# Replacements in a minibinder against Alteromonas arginine decarboxylase

The target is arginine decarboxylase from Alteromonas.

Target sequence: MYQPPYKIENLDNWICITLRGVWDMATNIQYLSALANELNAKKGKSFNIAVDMRGWVVPFSEITERIKAPIHLDRRNQRCEVWLEEQGMKVDHIADKFFNEQHVKLTRTYSSSDFLAHIKVLENEPLVSHMSQWLQQNQVDKQN

Starting binder sequence: SNYMTLDDLFKENVLQLAKELVAEYPDDDKVIEVAKEKVSAGGFDKFMRKLFREAIKEIRAAQ

Backbone model:
């Protein structure tokens, strides 16, 4: 099954993002534009972000290596963010860059079950079920 | 300021892609054409074209 490099969907008040595969710089630009548009659309509305990073090859970015300053997104109406990472995935530098000196709690998880357990603390069963379906529909199938 | 905005990060990524394309294509209009093909998920408006032209100019002036 073909998986796009990224996909951004809304499930209730959650912006749900998948990141997949090897990115080039054009993909990076497209993603940043799409993310900016989604955040702008949430002006005046409370929201959360979920990011599923399974199967993503973390891009090397000379930009993030060169630039020491944190990167501030407009998170005024964002309550939390939850990540699904793979074990051993090296995204500490991204977490530091985007969440340092920010008021939003970032929760990092390393399995689908841990991810859903954190969603269950925050949401009711219909939304947890929708999140579970979202993870299932976007599984990385490395046998294809 | 003590931080970058998402706009600042976006512009830095445009500059980096322009560096890669300028290295491959000596003709500026070809660089813009390839950038448009690579980035056009939702269109390649006048703002994006201007950003790439400014980036190309800076890159070539530094060579």
């Amino acid at each position: 099954m073909y998986q796009p490099p990224y996909k951004i969907e809304n499930l209730d008040n959650w912006i749900c993002i998948t990141l997949r595969g090897v990115w080039d710089m054009a993909t990076n630009i497209q993603y940043l534009s799409a993310l900016a548009n989604e955040l702008n659309a949430k002006k005046g509305k409370s929201f959360n972000i979920a990011v599923d990073m399974r199967g993503w090859v973390v891009p090397f970015s000379e930009i993030t290596e060169r630039i020491k300053a944190p990167i501030h997104l407009d998170r005024r109406n964002q309550r939390c963010e939850v990540w699904l990472e793979e074990q051993g995935m090296k995204v500490d530098h991204i977490a530091d860059k985007f969440f340092n000196e920010q008021h939003v709690k970032l929760t990092r998880t390393y399995s689908s079950s841990d991810f859903l357990a954190h969603i269950k603390v925050l949401e009711n069963e219909p939304l947890v079920s929708h999140m579970s379906q979202w993870l299932q529909q976007n599984q990385v199938d490395k046998q294809n | 300021s003590n931080y970058m905005t998402l706009d600042d990060l976006f512009k830095e990524n445009v500059l980096q892609l322009a560096k890669e394309l300028v290295a491959e294509y000596p003709d500026d209009d070809k660089v813009i054409e390839v950038a448009k093909e690579k980035v056009s998920a939702g269109g390649f408006d006048k703002f994006m074209r201007k950003l790439f032209r400014e980036a190309i100019k800076e890159i070539r002036a530094a060579q």

All structures described here are models, and every effect on binding is estimated from them without an experimental test.

## F10->A

Replacing F10 with alanine in helix 1 of the binder is predicted to be severely damaging. In the starting design, which serves as the parent, the phenyl ring rests against target I29 and S33. The mutant cannot be placed reliably on the target, so its contacts are unknown. A methyl group probably covers too little of this helical surface, and the parent keeps F10.

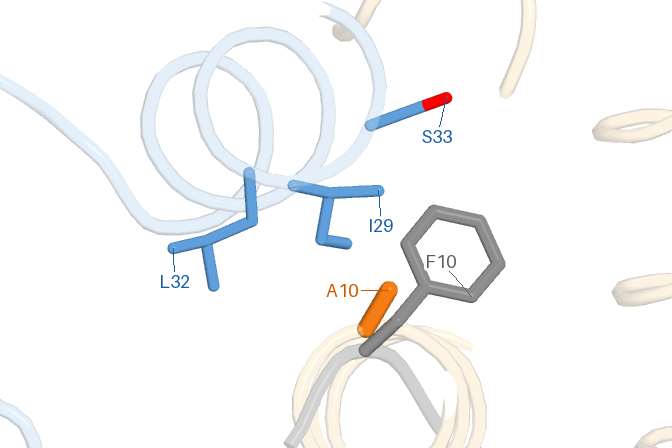
F10->A, with the old binder side chain in gray, the new one in orange, and target I29, L32 and S33 in blue. Dashes in these pictures mark polar contacts in a single prediction; a bond that most other predictions lack is treated as absent in the text.

## K38->Q

K38->Q, in binder helix 2, is predicted to be highly damaging. The parent's lysine lies against target A26 and forms a backbone hydrogen bond to target Q30, whereas the mutant has no dependable bound model. Glutamine is shorter and uncharged but offers the same backbone groups, so the cause presumably involves the lysine side chain. The replacement is discarded.

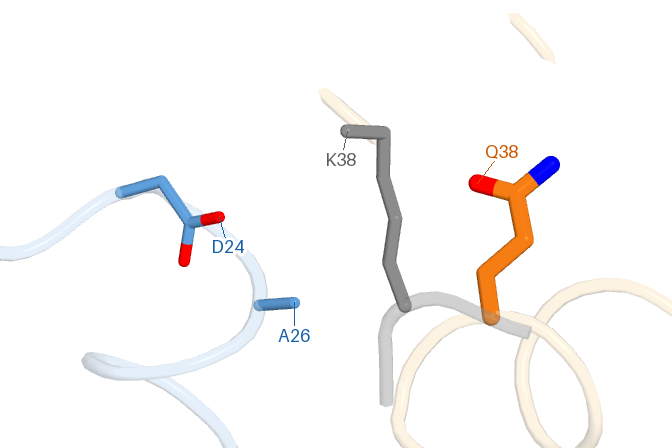
Binder K38->Q beside target D24 and A26.

## F10->I

Isoleucine at binder position 10 is predicted to be strongly advantageous. It contacts target L32, where phenylalanine meets target I29 and S33. Other contacts shift as well: binder L6 gains L32, binder N13 loses it, and M48 in binder helix 3 reaches I29.

Together with the alanine result, this suggests that the site needs hydrophobic bulk, and that a compact, branched side chain lets the surrounding helices settle better than a ring does. This mutant becomes the parent.

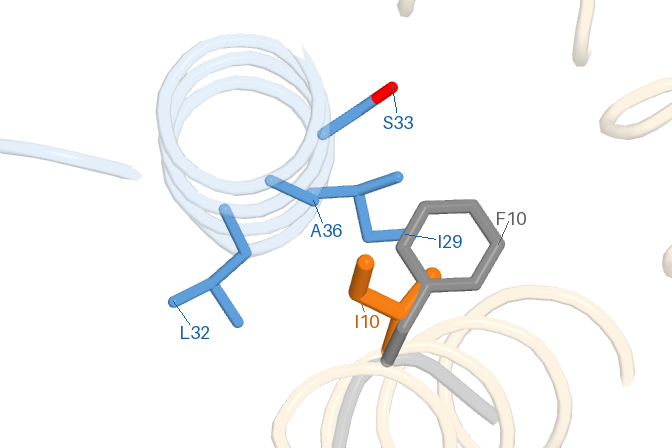
Binder F10->I with target I29, L32, S33 and A36.

## S40->G

The binder loop replacement S40->G is predicted to be tolerated, with no clear change from the parent. Serine and glycine both only graze target Q30. The backbone hydrogen bond from binder K38 to Q30 disappears without evident cost, which suggests that the interface does not depend on it. The parent retains S40.

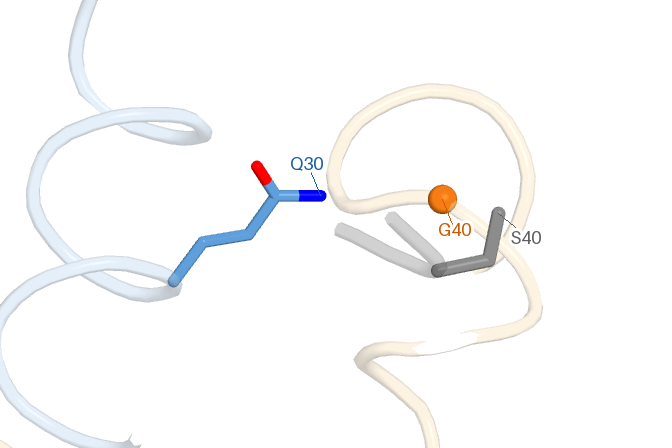
Binder S40->G next to target Q30.

## N2->W

Near the binder's N terminus, N2->W is predicted to have a neutral effect. The asparagine sits in a loop and makes only marginal contact with target A69 and P70. Tryptophan does no more, so its large ring apparently finds no additional surface to bury. It is not carried forward.

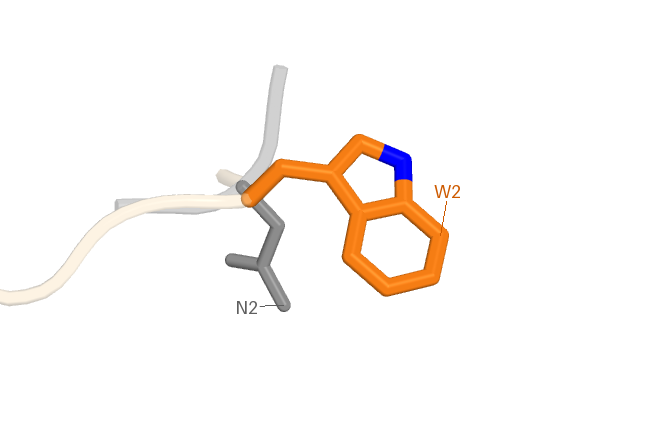
Binder N2->W, with no target residue near enough to be drawn.

## N2->V/L17->A

The double mutant N2->V/L17->A is predicted to be damaging. In the binder's N-terminal loop, valine brushes target A69 and P70 just as asparagine does. In helix 1, binder L17 spans target M25, A26 and I29, while alanine reaches only M25.

The loss of nonpolar coverage at position 17 is the likelier cause, although neither replacement is examined alone. Both are dropped.

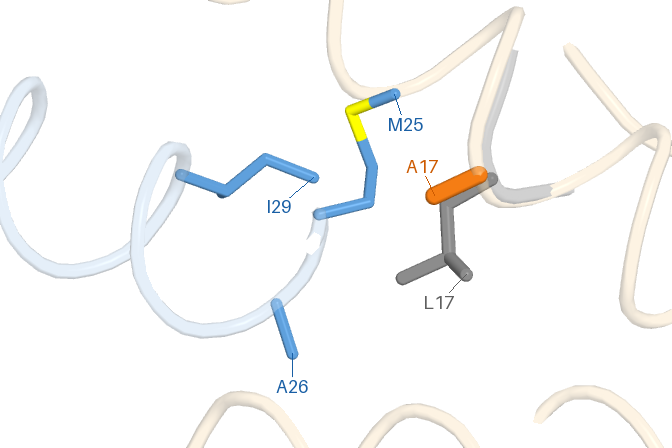
The binder's L17->A replacement with target M25, A26 and I29.

## Y3->F

Y3->F is predicted to be tolerated, leaving the mutant level with the parent. Either ring at this binder loop position lies against target P70 and H72. Since phenylalanine lacks only the hydroxyl of tyrosine, that group seems to add little to the contact. Y3 stays in place.

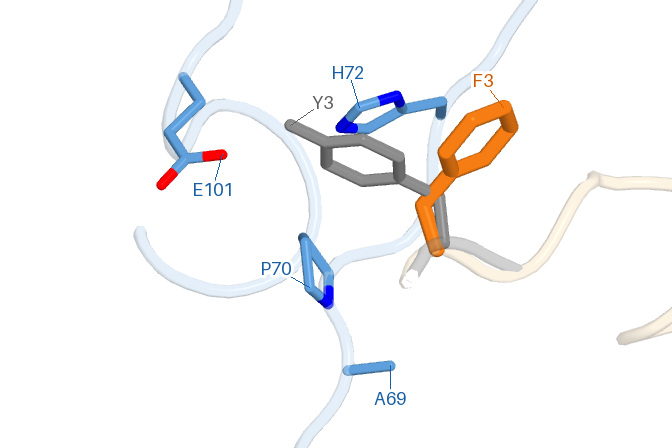
Binder Y3->F near target A69, P70, H72 and E101.

## V14->L

A damaging effect is predicted for V14->L in binder helix 1. Leucine keeps the contact that valine makes with target I29, but binder M48 loses its own contact with that residue. The longer side chain may crowd the space where helices 1 and 3 of the binder converge on I29. The parent keeps valine.

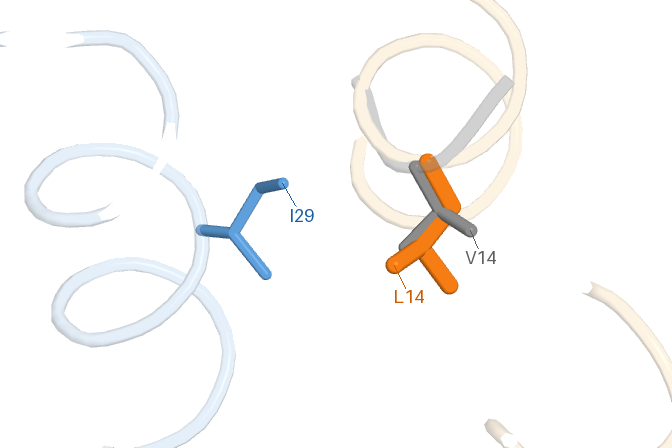
Binder V14->L against target I29.

## L6->F

In binder helix 1, L6->F is predicted to be damaging. Leucine sits among target L32, L35, A36 and L73. Phenylalanine meets the same residues and adds a hydrogen bond between its backbone and that of target H72, so the contacts do not explain the result. A rigid, flat ring may fit this aliphatic patch less comfortably, and L6 is retained.

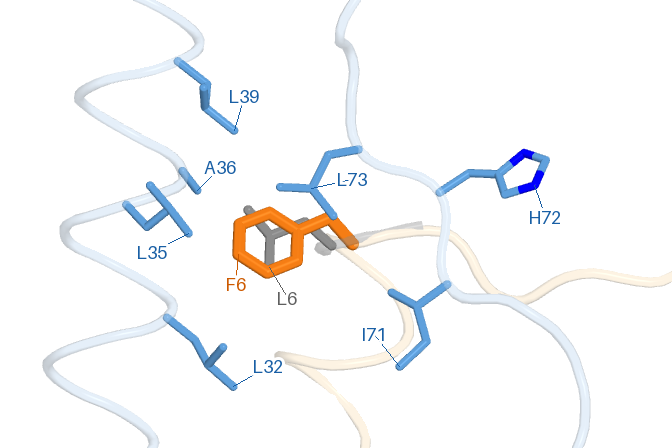
Binder L6->F among target L32, L35, A36, L39, I71, H72 and L73.

## K38->W

Tryptophan in place of binder K38 is predicted to be severely damaging. In the current parent, this helix 2 lysine engages the target only through a backbone hydrogen bond to Q30. The mutant yields no trustworthy bound arrangement.

Loss of that bond is an unlikely explanation, because S40->G removes it harmlessly. With both glutamine and tryptophan faring so poorly, the charge or slender, flexible shape of lysine may matter in a way the contacts do not show. K38 remains.

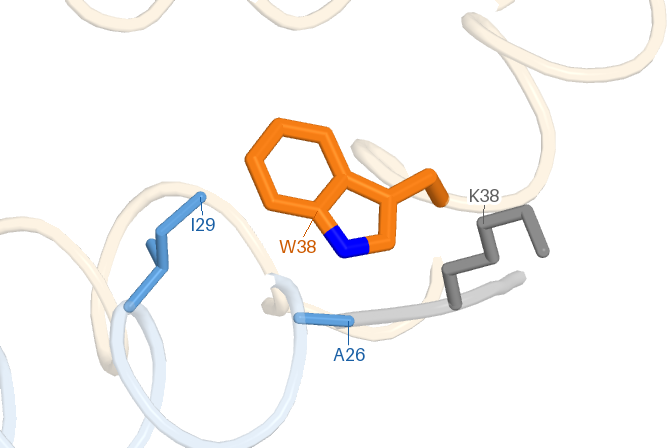
Binder K38->W, overlaid on the parent's pose, with target A26 and I29.

## Y3->H

The Y3->H replacement is predicted to be tolerated, with neither clear gain nor loss. Histidine is smaller and more polar than tyrosine, yet it preserves the binder loop's contacts with target P70 and H72. As phenylalanine behaves similarly, a flat ring appears sufficient here regardless of its polarity. The parent is unchanged.

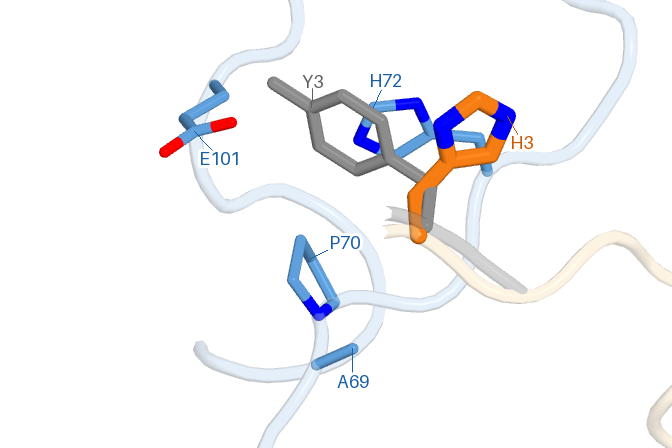
Binder Y3->H alongside target A69, P70, H72 and E101.

## L9->K

For L9->K, in binder helix 1, the predicted effect is strongly damaging. Leucine occupies a hydrophobic site formed by target L32, I71 and F98, and with lysine the binder's placement becomes uncertain. Burying a charged amino group among these side chains would strip away its water without supplying a polar partner, which plausibly accounts for the loss. The mutant is set aside.

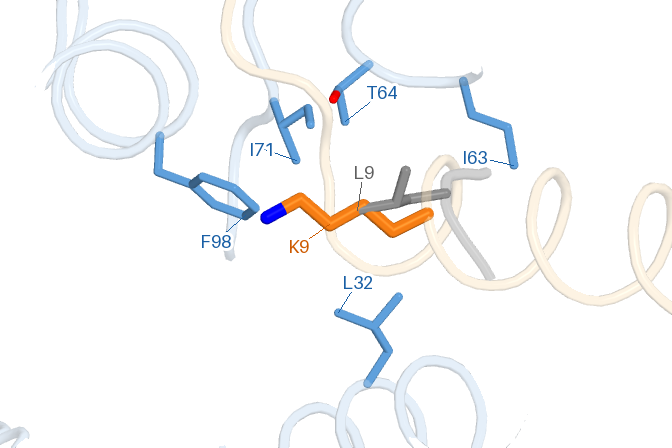
Binder L9->K, superimposed on the parent's pose, with target L32, I63, T64, I71 and F98.

## L17->Y

L17->Y is predicted to be advantageous. From binder helix 1, tyrosine contacts the same target residues as leucine: M25, A26 and I29. The gain therefore involves no new partner, and may come from the broader ring covering this nonpolar patch more fully. That reading agrees with the poorer result for the double mutant containing A17. Y17 joins I10 in the new parent.

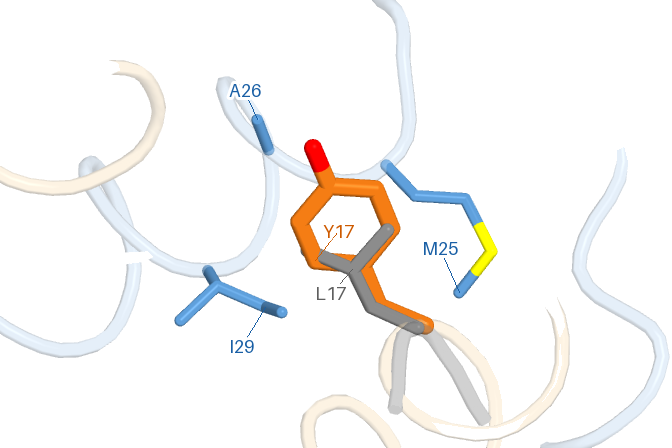
Binder L17->Y facing target M25, A26 and I29.

## G43->A

Essentially no change is predicted for G43->A. Neither glycine nor alanine at this binder loop position holds a persistent contact with the target. The loop seems to accept the extra methyl group and reduced backbone freedom without benefiting from them, and the parent keeps G43.

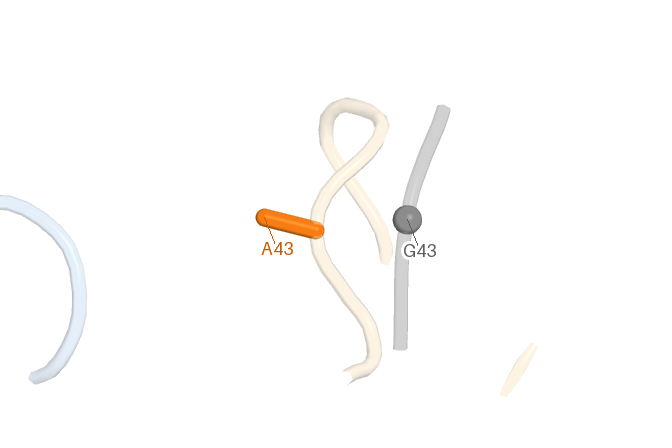
Binder G43->A, with no target residue within drawing range.

## S40->G

In the parent that now carries Y17, S40->G is predicted to be advantageous. Here the binder's loop serine has no lasting target contact, while glycine lightly touches target Q30. So faint a contact hardly explains the gain, though glycine may allow a loop conformation that seats the binder better.

The same replacement is neutral in the L17 parent, so its effect appears to depend on the surrounding sequence. G40 is carried forward.

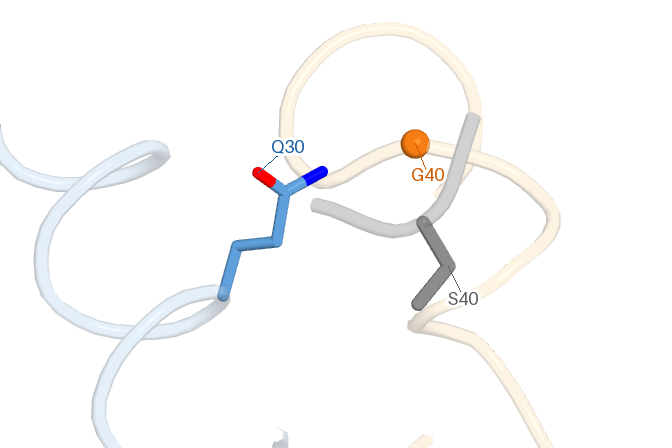
Binder S40->G shown with target Q30.

## Q16->E

Glutamate in place of Q16, in binder helix 1, is predicted to be tolerated but brings no advantage. The two side chains are similar in shape, and both lie against target M25 and I63. Glutamate also puts a negative charge near target E62, and binder Y3 loses contact with target P70. Any repulsion is apparently mild or offset, and the parent retains Q16.

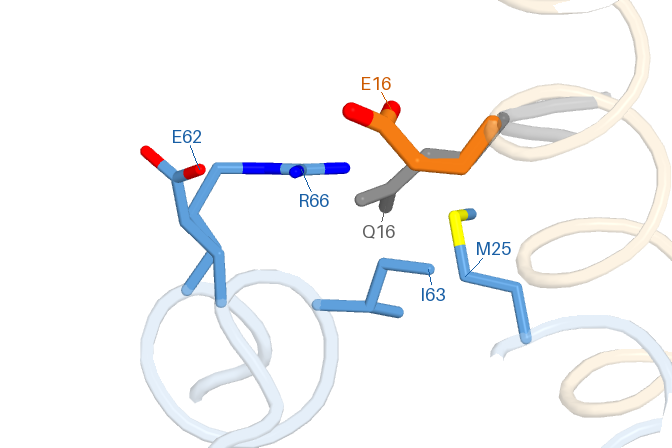
Binder Q16->E with target M25, E62, I63 and R66.

## Q16->V/G43->A

Together, Q16->V and G43->A are predicted to be advantageous. Valine in binder helix 1 keeps glutamine's contacts with target M25 and I63 and adds target E62. In the binder loop, G43 now skims target S33, and alanine skims both S33 and Q30. Elsewhere, binder L9 gains target I67, while binder Y3 and E12 lose target P70 and I63, respectively.

A small nonpolar side chain plausibly suits M25 and I63, and the earlier neutrality of G43->A points toward valine. That comparison lacks G40 in the same loop, however, so the gain can be assigned only to the pair. Both replacements enter the parent.

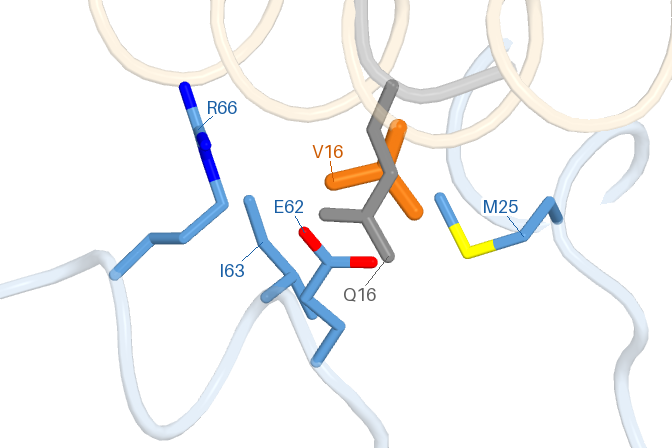
The binder's Q16->V replacement beside target M25, E62, I63 and R66.

## L9->W

L9->W is predicted to be tolerated, with little net change. Like leucine, tryptophan reaches from binder helix 1 to target L32, I67 and I71, but it gives up target F98 for I63 and K97. Binder Y3 regains target P70, and binder M4 shifts from target I67 to A69. Binder E12 loses its salt bridge to target R66, and binder V16 no longer meets target E62.

The site thus seems able to hold a larger hydrophobic group, with gains and losses that roughly cancel. L9 is kept.

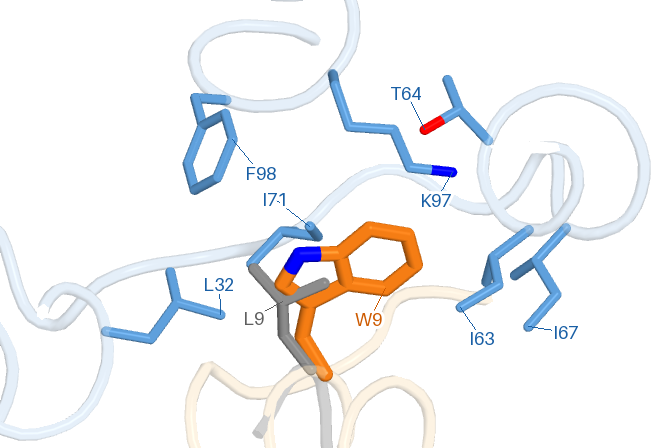
Binder L9->W among target L32, I63, T64, I67, I71, K97 and F98.

## F10->I/Q16->V/L17->Y/S40->G/G43->A

The best design overall combines F10->I/Q16->V/L17->Y/S40->G/G43->A. Relative to the starting binder, this set is predicted to be strongly advantageous, and the interface is modeled with confidence.

Final binder sequence: SNYMTLDDLIKENVLVYAKELVAEYPDDDKVIEVAKEKVGAGAFDKFMRKLFREAIKEIRAAQ

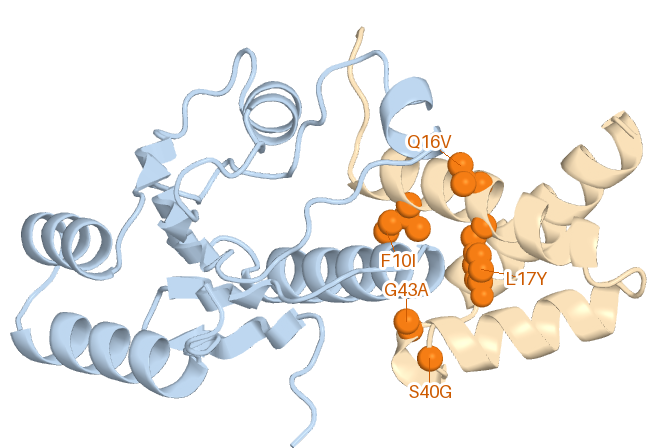
The whole final complex, with the target in pale blue, the binder in pale orange, and side chains that differ from the start as orange spheres.

## What the target wants from a binder

The predictions favor a largely hydrophobic face on binder helix 1, with each side chain sized to its site. L6, L9 and I10 gather around target L32, with L6 extending to target L35, A36 and L73, and L9 to target I67, I71 and F98. Leucine is preferred to phenylalanine at position 6, and isoleucine to phenylalanine or alanine at position 10. Position 9 accepts leucine or tryptophan. Further along the binder helix, valine suits position 14 against target I29, and tyrosine suits position 17 over target M25, A26 and I29. Binder V39 and M48 also close in on I29.

Polar contacts accompany this core in the final model. Binder M4 pairs its backbone with those of target P70 and H72, binder N13 hydrogen bonds to target N28, and binder V39 makes a backbone hydrogen bond to target Q30. Binder E12 and K19 form salt bridges with target R66 and E62, respectively, although K19 also lies near the like charge of R66. None of these binder positions is varied, so their individual importance is unknown.

At the edges, the predictions favor binder G40 in the Y17 background, and V16 together with A43. Binder position 3 accepts several kinds of ring, and enlarging position 2 to tryptophan adds nothing. The changes to avoid in the binder are lysine at position 9, alanine at position 10 and probably at 17, phenylalanine at 6 or 10, and leucine at 14. K38 is best left in place despite having no steady target contact in the final model, since both glutamine and tryptophan there are predicted to be severely damaging.